The target was a glycosyltransferase family 2 protein from Lactobacillus delbrueckii.

Target sequence: MIYSMEKDAMSMNEKVSVIIPFYNSKEYLRASIIQLQKQSYSNIELLLLDDGSTDGGEAEIEDLIDNKIVFYYCLPHQGVSAARNKGIEEASVVS

Starting nanobody sequence: DVQLQASGGGSVQAGGSLRLSCVASQNIANFKSMGWYRQVPGSQRERVALIRGDSTEYAGSVEGRFTISRDNAKNSIYLQMNNLKPEDSAVYYCRAIPYRMYWGQGTQVTVSS

Predicted starting complex, target first:
């Protein structure tokens, strides 16, 4: 009983929001996202926080943005800490 | 939320022209980018043309034949498609990036030989 309930409760509580701030990472971004999707359990969400990139990297991943599992946020360039904090804020909304 | 309404599709013979329009529900002047994409059934959506600030990009297969333009006063972008070929037949989608990435409903383009 206890092991079954704990397993089911852990399964229901395993929704994870992965916050991915990035800046001018066009060459690595797509591969990183695809690798995360391959390694992830079914209850994962990816929040991509674009810290004001100018390299057009969002075009390399636009087909992956479904607004259900993978989300994209375009931010002014204010540094990785600001982008991560915005990601935490958005994770509370989508969850 | 931003809503995007694409229109201007239709049927045309090879060598013909069409002009697509996409109207946004809000001001587009500060959008990071807007663009046109196309998809045939069973294939991935591919980028056709993109406006980012004052610069434009085109897929190699349409360069020289298609022109993307923007009219901020009408909250619209356009795709002028000249010298159309049967392989240009697809559903064409508008995309915008204000804060998040938004897609419009498609408009069908059919080019017959």
């Amino acid at each position: 009983m206890i092991y079954s309930m704990e397993k089911d409760a852990m399964s229901m509580n395993e929704k994870v929001s992965v916050i991915i701030p990035f800046y001018n990472s066009k060459e690595y971004l797509r591969a990183s996202i695809i690798q995360l999707q391959k390694q992830s359990y079914s209850n994962i969400e990816l929040l991509l926080l674009d810290d004001g990139s100018t390299d057009g990297g969002e075009a390399e991943i636009e087909d992956l943005i479904d607004n259900k599992i993978v989300f994209y946020y375009c931010l002014p360039h204010q540094g990785v800490s600001a982008a991560r904090n915005k990601g935490i804020e958005e994770a509370s909304v989508v969850s | 939320d931003v809503q995007l309404q694409a229109s201007g599709g239709g049927s045309v013979q090879a060598g013909g022209s069409l002009r697509l329009s996409c109207v946004a529900s809000q001001n587009i002047a500060n959008f990071k980018s807007m663009g046109w994409y196309r998809q045939v059934p069973g294939s991935q959506r591919e980028r056709v043309a993109l406006i980012r600030g004052d610069s434009t990009e085109y897929a190699g297969s349409v360069e020289g034949r298609f022109t993307i333009s923007r009219d901020n006063a009408k909250n619209s972008i356009y795709l002028q498609m000249n010298n159309l070929k049967p392989e240009d037949s697809a559903v064409y989608y508008c995309r915008a990036i204000p804060y998040r990435m938004y897609w419009g409903q498609g408009t069908q383009v059919t080019v017959s030989s």

All structures and binding effects described here were computed, and none was measured.

## Mutant 1: position 98

The first change was P to A at position 98, in the nanobody's CDR3 loop, where the proline only grazed target C74. This mutant outperformed the starting design in silico and became the template, the design on which further changes were made. Alanine had the same faint contact, so contacts did not explain the gain. Proline restricts the backbone, and removing it may have let the loop settle more comfortably.

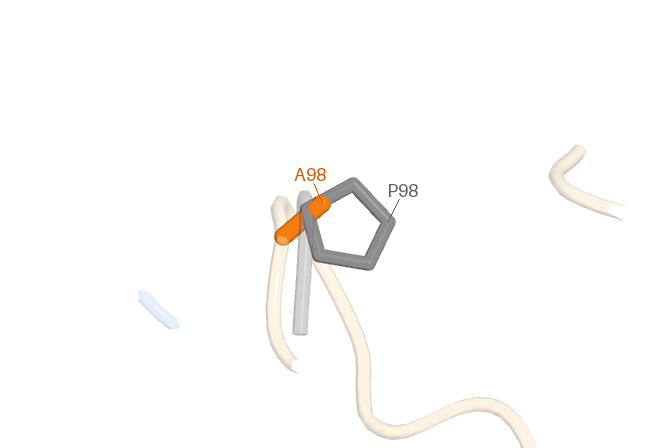
P to A at position 98, with the old side chain gray and the new one orange; target residues, blue in close-ups, are too distant to appear here. In every panel, a dashed line is a polar contact in that particular model; a bond that most other predictions lack is treated as absent in the text.

## Mutant 2: position 32

In CDR1, K to L at position 32 replaced a lysine that formed salt bridges with target D50 and E58, hydrogen-bonded to the S53 backbone and lay against E58 and C74. The mutant underperformed the template in silico and was dropped. Leucine kept only the C74 contact, and its hydrocarbon side chain was probably a poor partner for this acidic patch.

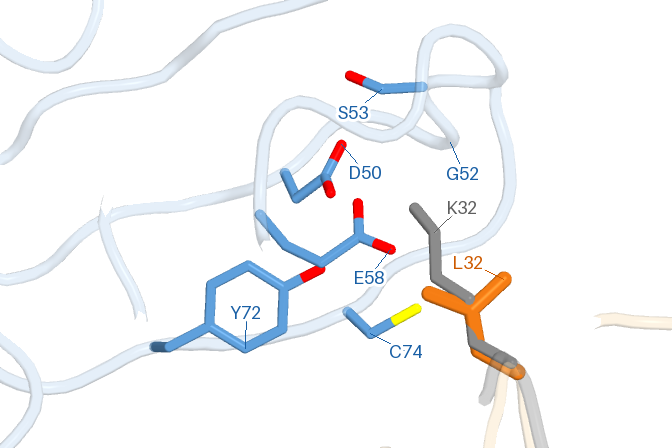
K to L at position 32, with target D50, S53, E58 and C74.

## Mutant 3: positions 95 and 98

Two CDR3 changes came together: R to N at position 95 and A to Y at position 98. The arginine had a salt bridge with target E62, while the alanine brushed target C74. In silico, the pair underperformed the template, and neither was kept.

The asparagine found no steady partner, and the tyrosine still scarcely reached the target. Binder W103 gained a hydrogen bond to the target's I65 backbone, but binder K32 lost its hold on target S53 and C74, and binder Y99 left target Y73. Either change could have been responsible.

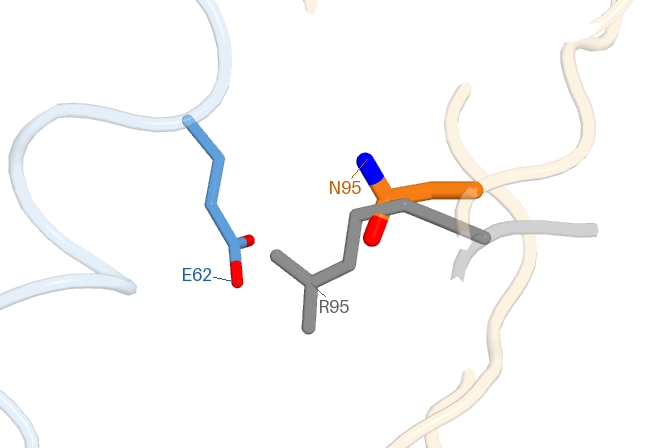
R to N at position 95, with target E62.

## Mutant 4: position 100

R to G at position 100 removed a CDR3 side chain that hydrogen-bonded to target N67 and rested on Y73. This mutant underperformed by a wide margin in silico, so the arginine stayed. Its position on the target could not be predicted reliably, leaving no new contacts to interpret. Lost side-chain interactions and a looser backbone were both plausible causes.

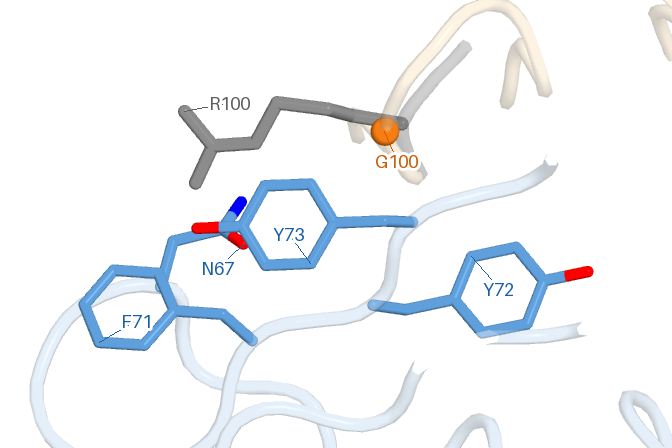
R to G at position 100, with target N67, F71, Y72 and Y73.

## Mutant 5: positions 95 and 101

R to G at position 95 was combined with M to L at position 101. The arginine had paired with target E62, and the methionine, also in CDR3, had nestled against target E62, I65 and Y72. The combination outperformed the template in silico and replaced it, carrying forward G95 and L101 alongside A98.

Glycine made no lasting contact, and leucine retained target E62 and I65. Binder R52 exchanged its salt bridge with target E58 for contact with G56. The contacts offered no clear reason for the gain. Binder R47 already paired with target E62, so a second arginine may have been dispensable, but neither change was tested alone.

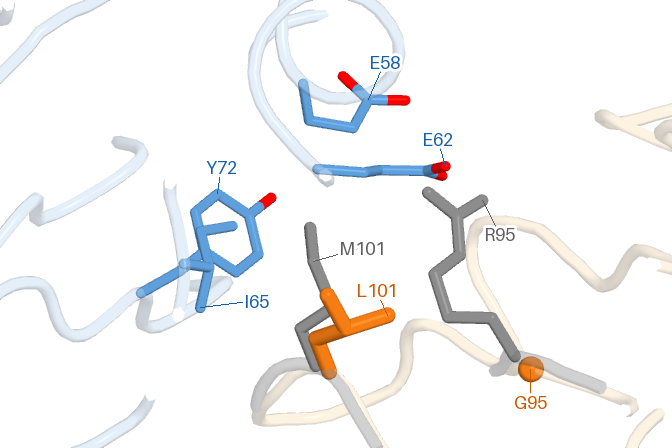
R to G at position 95 and M to L at position 101, with target E58, E62, I65 and Y72.

## Mutant 6: position 34

M to Q at position 34 altered a CDR1 residue with no stable target contact. The result underperformed the template in silico and was set aside. Glutamine did not engage the target either, and contacts elsewhere were both gained and lost. This position usually faces a nanobody's core, where a polar amide may have disturbed the support for CDR1.

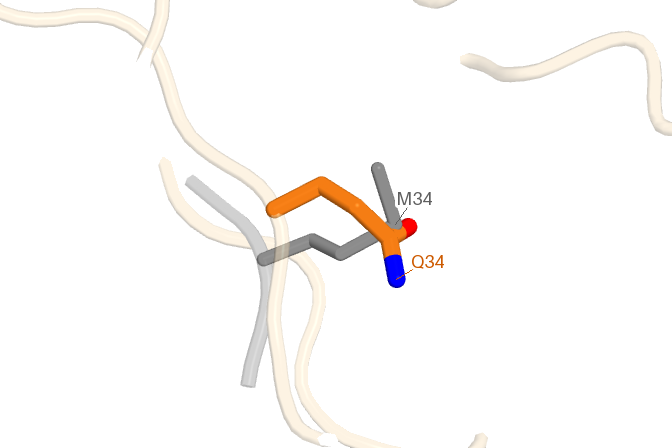
M to Q at position 34, with no target residue near enough to draw.

## Mutant 7: position 32

K to H at position 32 replaced the lysine that, in this template, formed a salt bridge with target D50, bonded to the S53 backbone and touched E58 and C74. The mutant performed about level with the template in silico, and lysine was retained.

Histidine touched only target C74. Among other shifts, binder R52 regained its salt bridge with target E58, and the backbone of binder L101 bonded to target N67 and Y72. These gains may have offset the losses, and polar histidine may have suited the acidic surroundings better than leucine had.

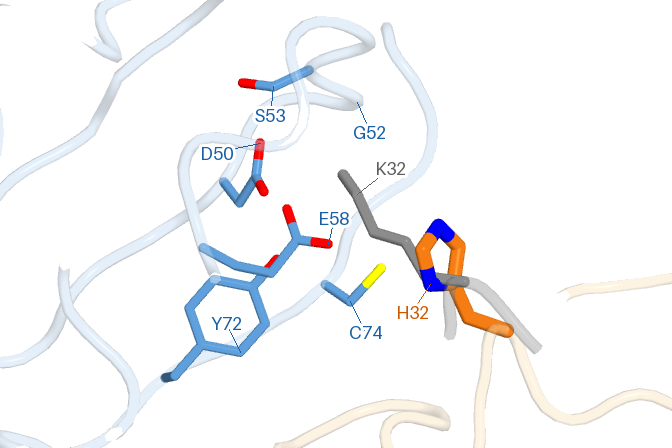
K to H at position 32, with target D50, S53, E58 and C74.

## Mutant 8: position 99

Next came Y to L at position 99, in CDR3. The tyrosine lay against target Y73, L75, K86 and E90, hydrogen-bonded to E90 and shared a backbone hydrogen bond with C74. In silico the mutant greatly underperformed the template, which stood. Of those contacts, leucine preserved only the backbone bond. It probably lacked the ring's reach and flat surface, and it had no hydroxyl to offer target E90.

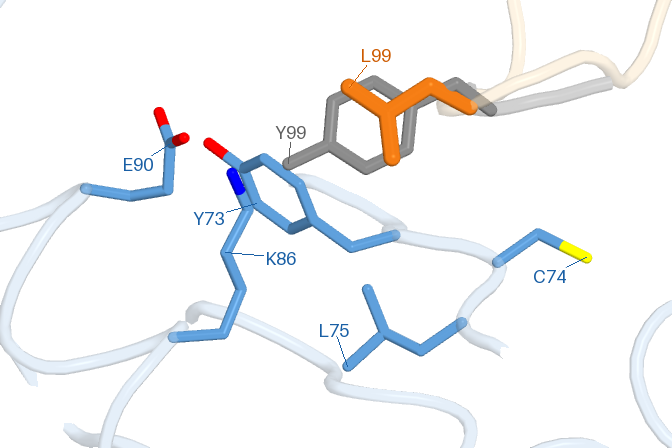
Y to L at position 99, with target Y73, C74, L75, K86 and E90.

## Mutant 9: position 98

A to G at position 98 took the methyl group from a residue that just skimmed target C74. The mutant underperformed in silico, and alanine remained. Glycine's contact was equally faint, but binder K32 lost its contacts with target D50, E58 and C74, despite gains at binder L101 and W103. Extra flexibility in CDR3 may have unsettled the neighboring CDR1.

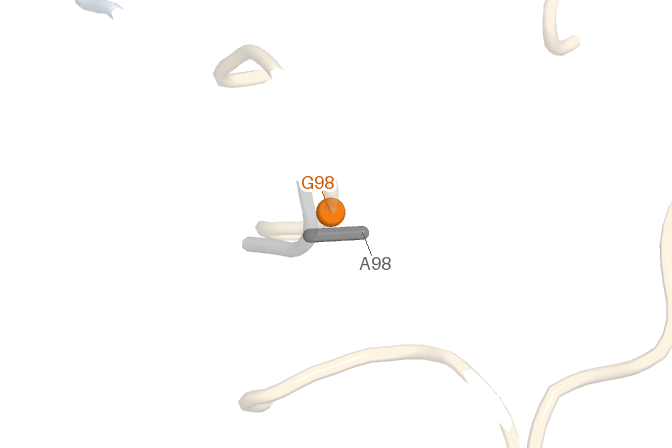
A to G at position 98, with no target residue within drawing distance.

## Mutant 10: positions 99 and 100

This mutant joined Y to M at position 99 with R to I at position 100. The tyrosine had engaged target Y73, C74, L75, K86 and E90, and the arginine target N67 and Y73. Together they underperformed the template severely in silico and were discarded. Methionine kept just the backbone bond to target C74, while isoleucine touched Y73 without bonding to N67. Hydrophobicity alone apparently could not replace residues that supplied both packing and hydrogen bonds.

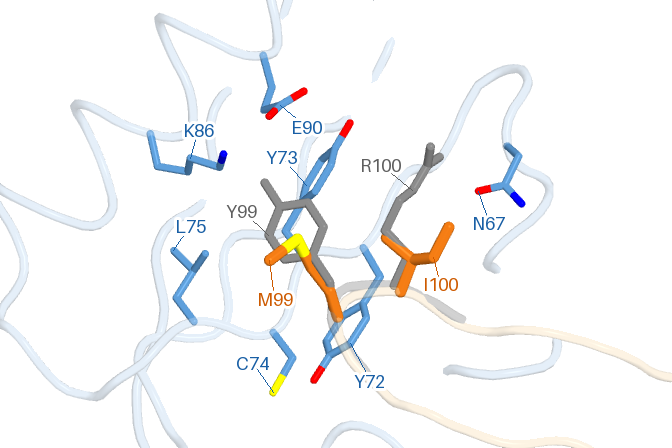
Y to M at position 99 and R to I at position 100, with target N67, Y73, L75, K86 and E90.

## Mutant 11: position 98

A to L at position 98 enlarged a residue in marginal contact with target C74. The mutant underperformed heavily in silico, leaving the template unchanged. Leucine added no contact of its own. Although binder R52 and L101 gained interactions, binder K32 lost those with target S53 and E58, and binder R47 lost its bond to the target's A59 backbone. The added bulk may have shifted how the nanobody sat.

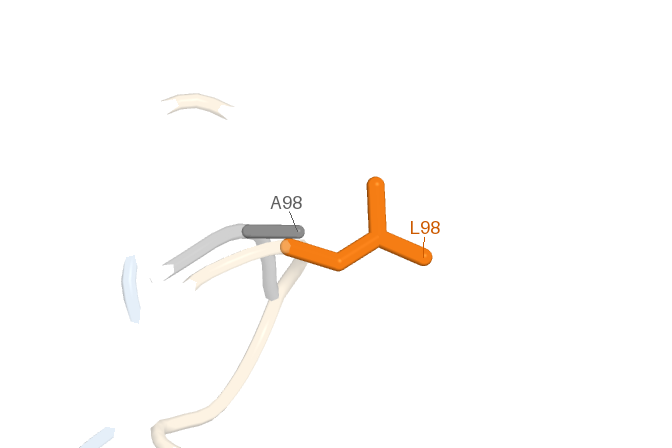
A to L at position 98, with no target residue close enough to show.

## Mutant 12: positions 98 and 100

A to P at position 98 restored the starting residue, accompanied by R to Q at position 100. The alanine had grazed target C74, and the arginine had held target N67 and Y73. This pairing underperformed the template in silico and was not adopted.

Proline had no steady contact, and glutamine kept only target Y73. Binder Y99 also lost its packing with target Y73 and K86 and its bond to E90. The result agreed with the earlier preference for alanine over proline, though the glutamine may have contributed.

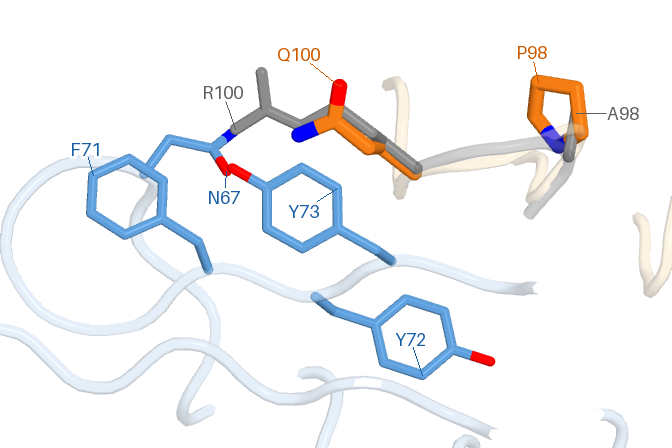
A to P at position 98 and R to Q at position 100, with target N67, F71, Y72 and Y73.

## Mutant 13: positions 99 and 101

Y to Q at position 99 came with L to V at position 101. The tyrosine had spanned target Y73, C74, L75, K86 and E90, and the leucine had touched target E62 and I65. The mutant underperformed in silico, so both residues stayed as they were.

Glutamine retained only the backbone bond to target C74. Valine met target I65 and Y72 and bonded through its backbone to N67, while binder R100 traded its bond with target N67 for one with the Y72 backbone. Losing the ring was the likely cost, though valine's effect was not isolated.

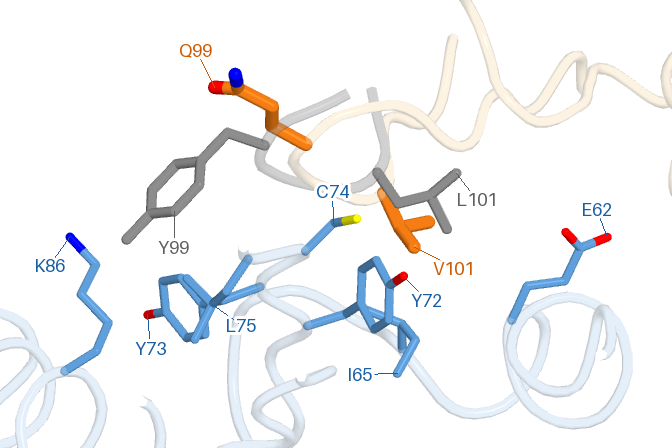
Y to Q at position 99 and L to V at position 101, with target E62, I65, Y72, Y73, L75 and K86.

## Mutant 14: position 99

Y to N at position 99 put a short amide in place of the ring that contacted target Y73, L75, K86 and E90. By a large margin, it underperformed the template in silico and was rejected. The backbone bond to target C74 was again all that survived at this position, and binder R100 lost its bond to target N67. A small polar group seemed no better a substitute for tyrosine than an aliphatic one.

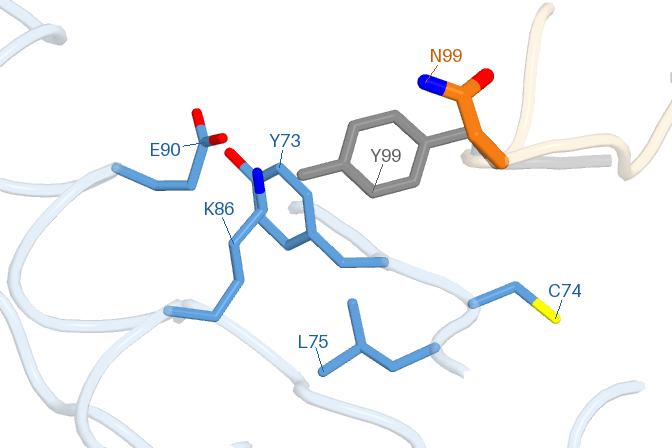
Y to N at position 99, with target Y73, C74, L75, K86 and E90.

## Mutant 15: position 98

A to S at position 98 added a hydroxyl to a residue that hardly reached target C74. Serine underperformed alanine in silico and was not carried forward. Its own contact stayed slight. Binder K32 and R100 lost hydrogen bonds to target S53 and N67, respectively, while binder R52 and L101 gained contacts. As with other changes here, the effect probably arose through the loop's shape.

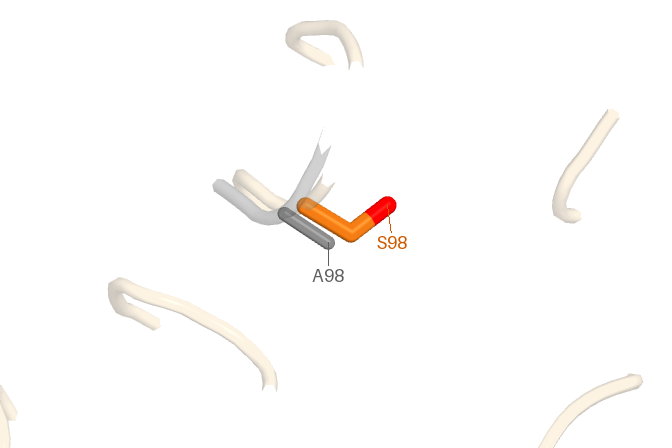
A to S at position 98, with no target residue near enough to appear.

## Mutant 16: position 100

R to G at position 100 was tried again, now on the template containing G95 and L101. The arginine still bonded to target N67 and leaned on Y73. Once more the mutant underperformed drastically in silico and was dropped. Glycine merely brushed target Y72, supporting the inference that the long side chain helped anchor CDR3.

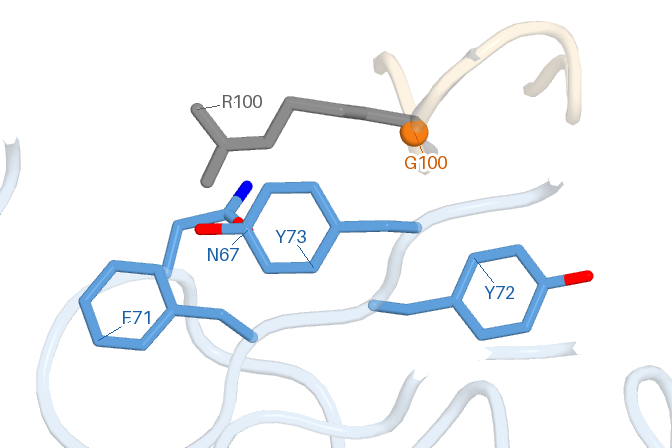
R to G at position 100, with target N67, F71, Y72 and Y73.

## Mutant 17: positions 100 and 101

R to M at position 100 was paired with L to Y at position 101. The arginine had contacted target N67 and Y73, and the leucine target E62 and I65. In silico, this mutant underperformed the template, which was kept.

Methionine lay against target F71 and Y73. Tyrosine touched target E62, I65 and Y72, hydrogen-bonding to E62 and, through its backbone, to N67. These added contacts did not yield a better prediction. Losing arginine's hydrogen bond and charge may have outweighed them, but the two changes could not be separated.

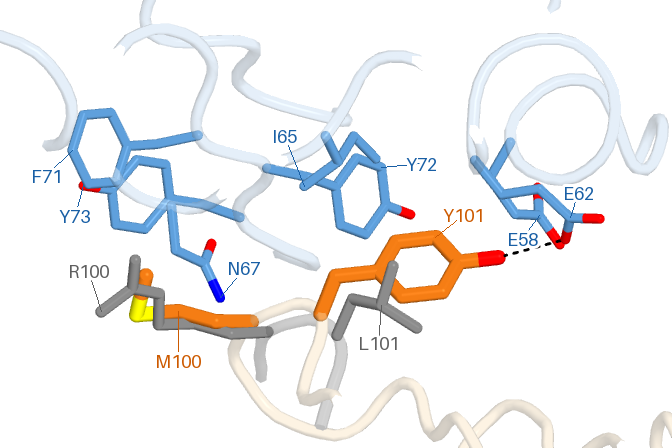
R to M at position 100 and L to Y at position 101, with target E62, I65, N67, F71, Y72 and Y73.

## The final design and the target's preferences

Mutant 5 was the best design overall and far outperformed the starting nanobody in silico. It carried R to G at position 95, P to A at position 98 and M to L at position 101, and its interface was predicted with confidence.

Final sequence: DVQLQASGGGSVQAGGSLRLSCVASQNIANFKSMGWYRQVPGSQRERVALIRGDSTEYAGSVEGRFTISRDNAKNSIYLQMNNLKPEDSAVYYCGAIAYRLYWGQGTQVTVSS

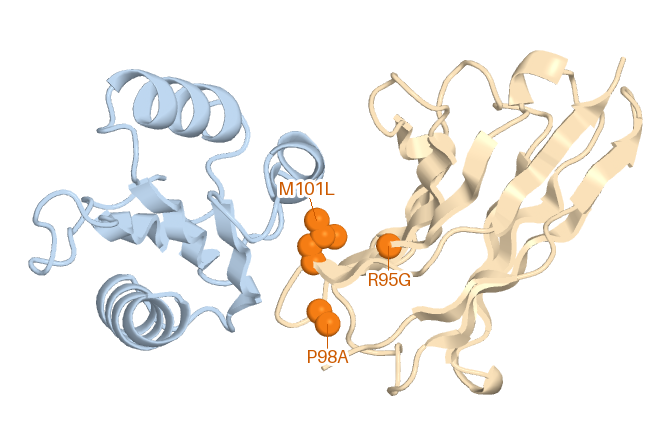
The final complex, with the target pale blue, the binder pale orange and side chains that differ from the start as orange spheres.

The predictions favored a CDR3 anchored by tyrosine at position 99 and arginine at position 100. The tyrosine packed among target Y73, L75, K86 and E90 and bonded to E90, while the arginine joined target N67 and Y73. Every mutant replacing either underperformed. At binder position 98, alanine was preferred to proline, glycine, serine and especially leucine, despite minimal contact. Glycine at 95 and leucine at 101 were favored as a pair, with the leucine against target E62 and I65.

Facing the target's acidic residues, the predictions favored basic or polar side chains. Lysine and histidine served about equally at binder position 32, whereas leucine fell short. Binder framework residues Y37 and R47 engaged target E62, and binder I97 lay against target E58 and Y72, although none of these was varied. The predictions also argued against glutamine at binder position 34, and most strongly against losing the tyrosine at 99, placing leucine at 98 or trimming position 100 to glycine.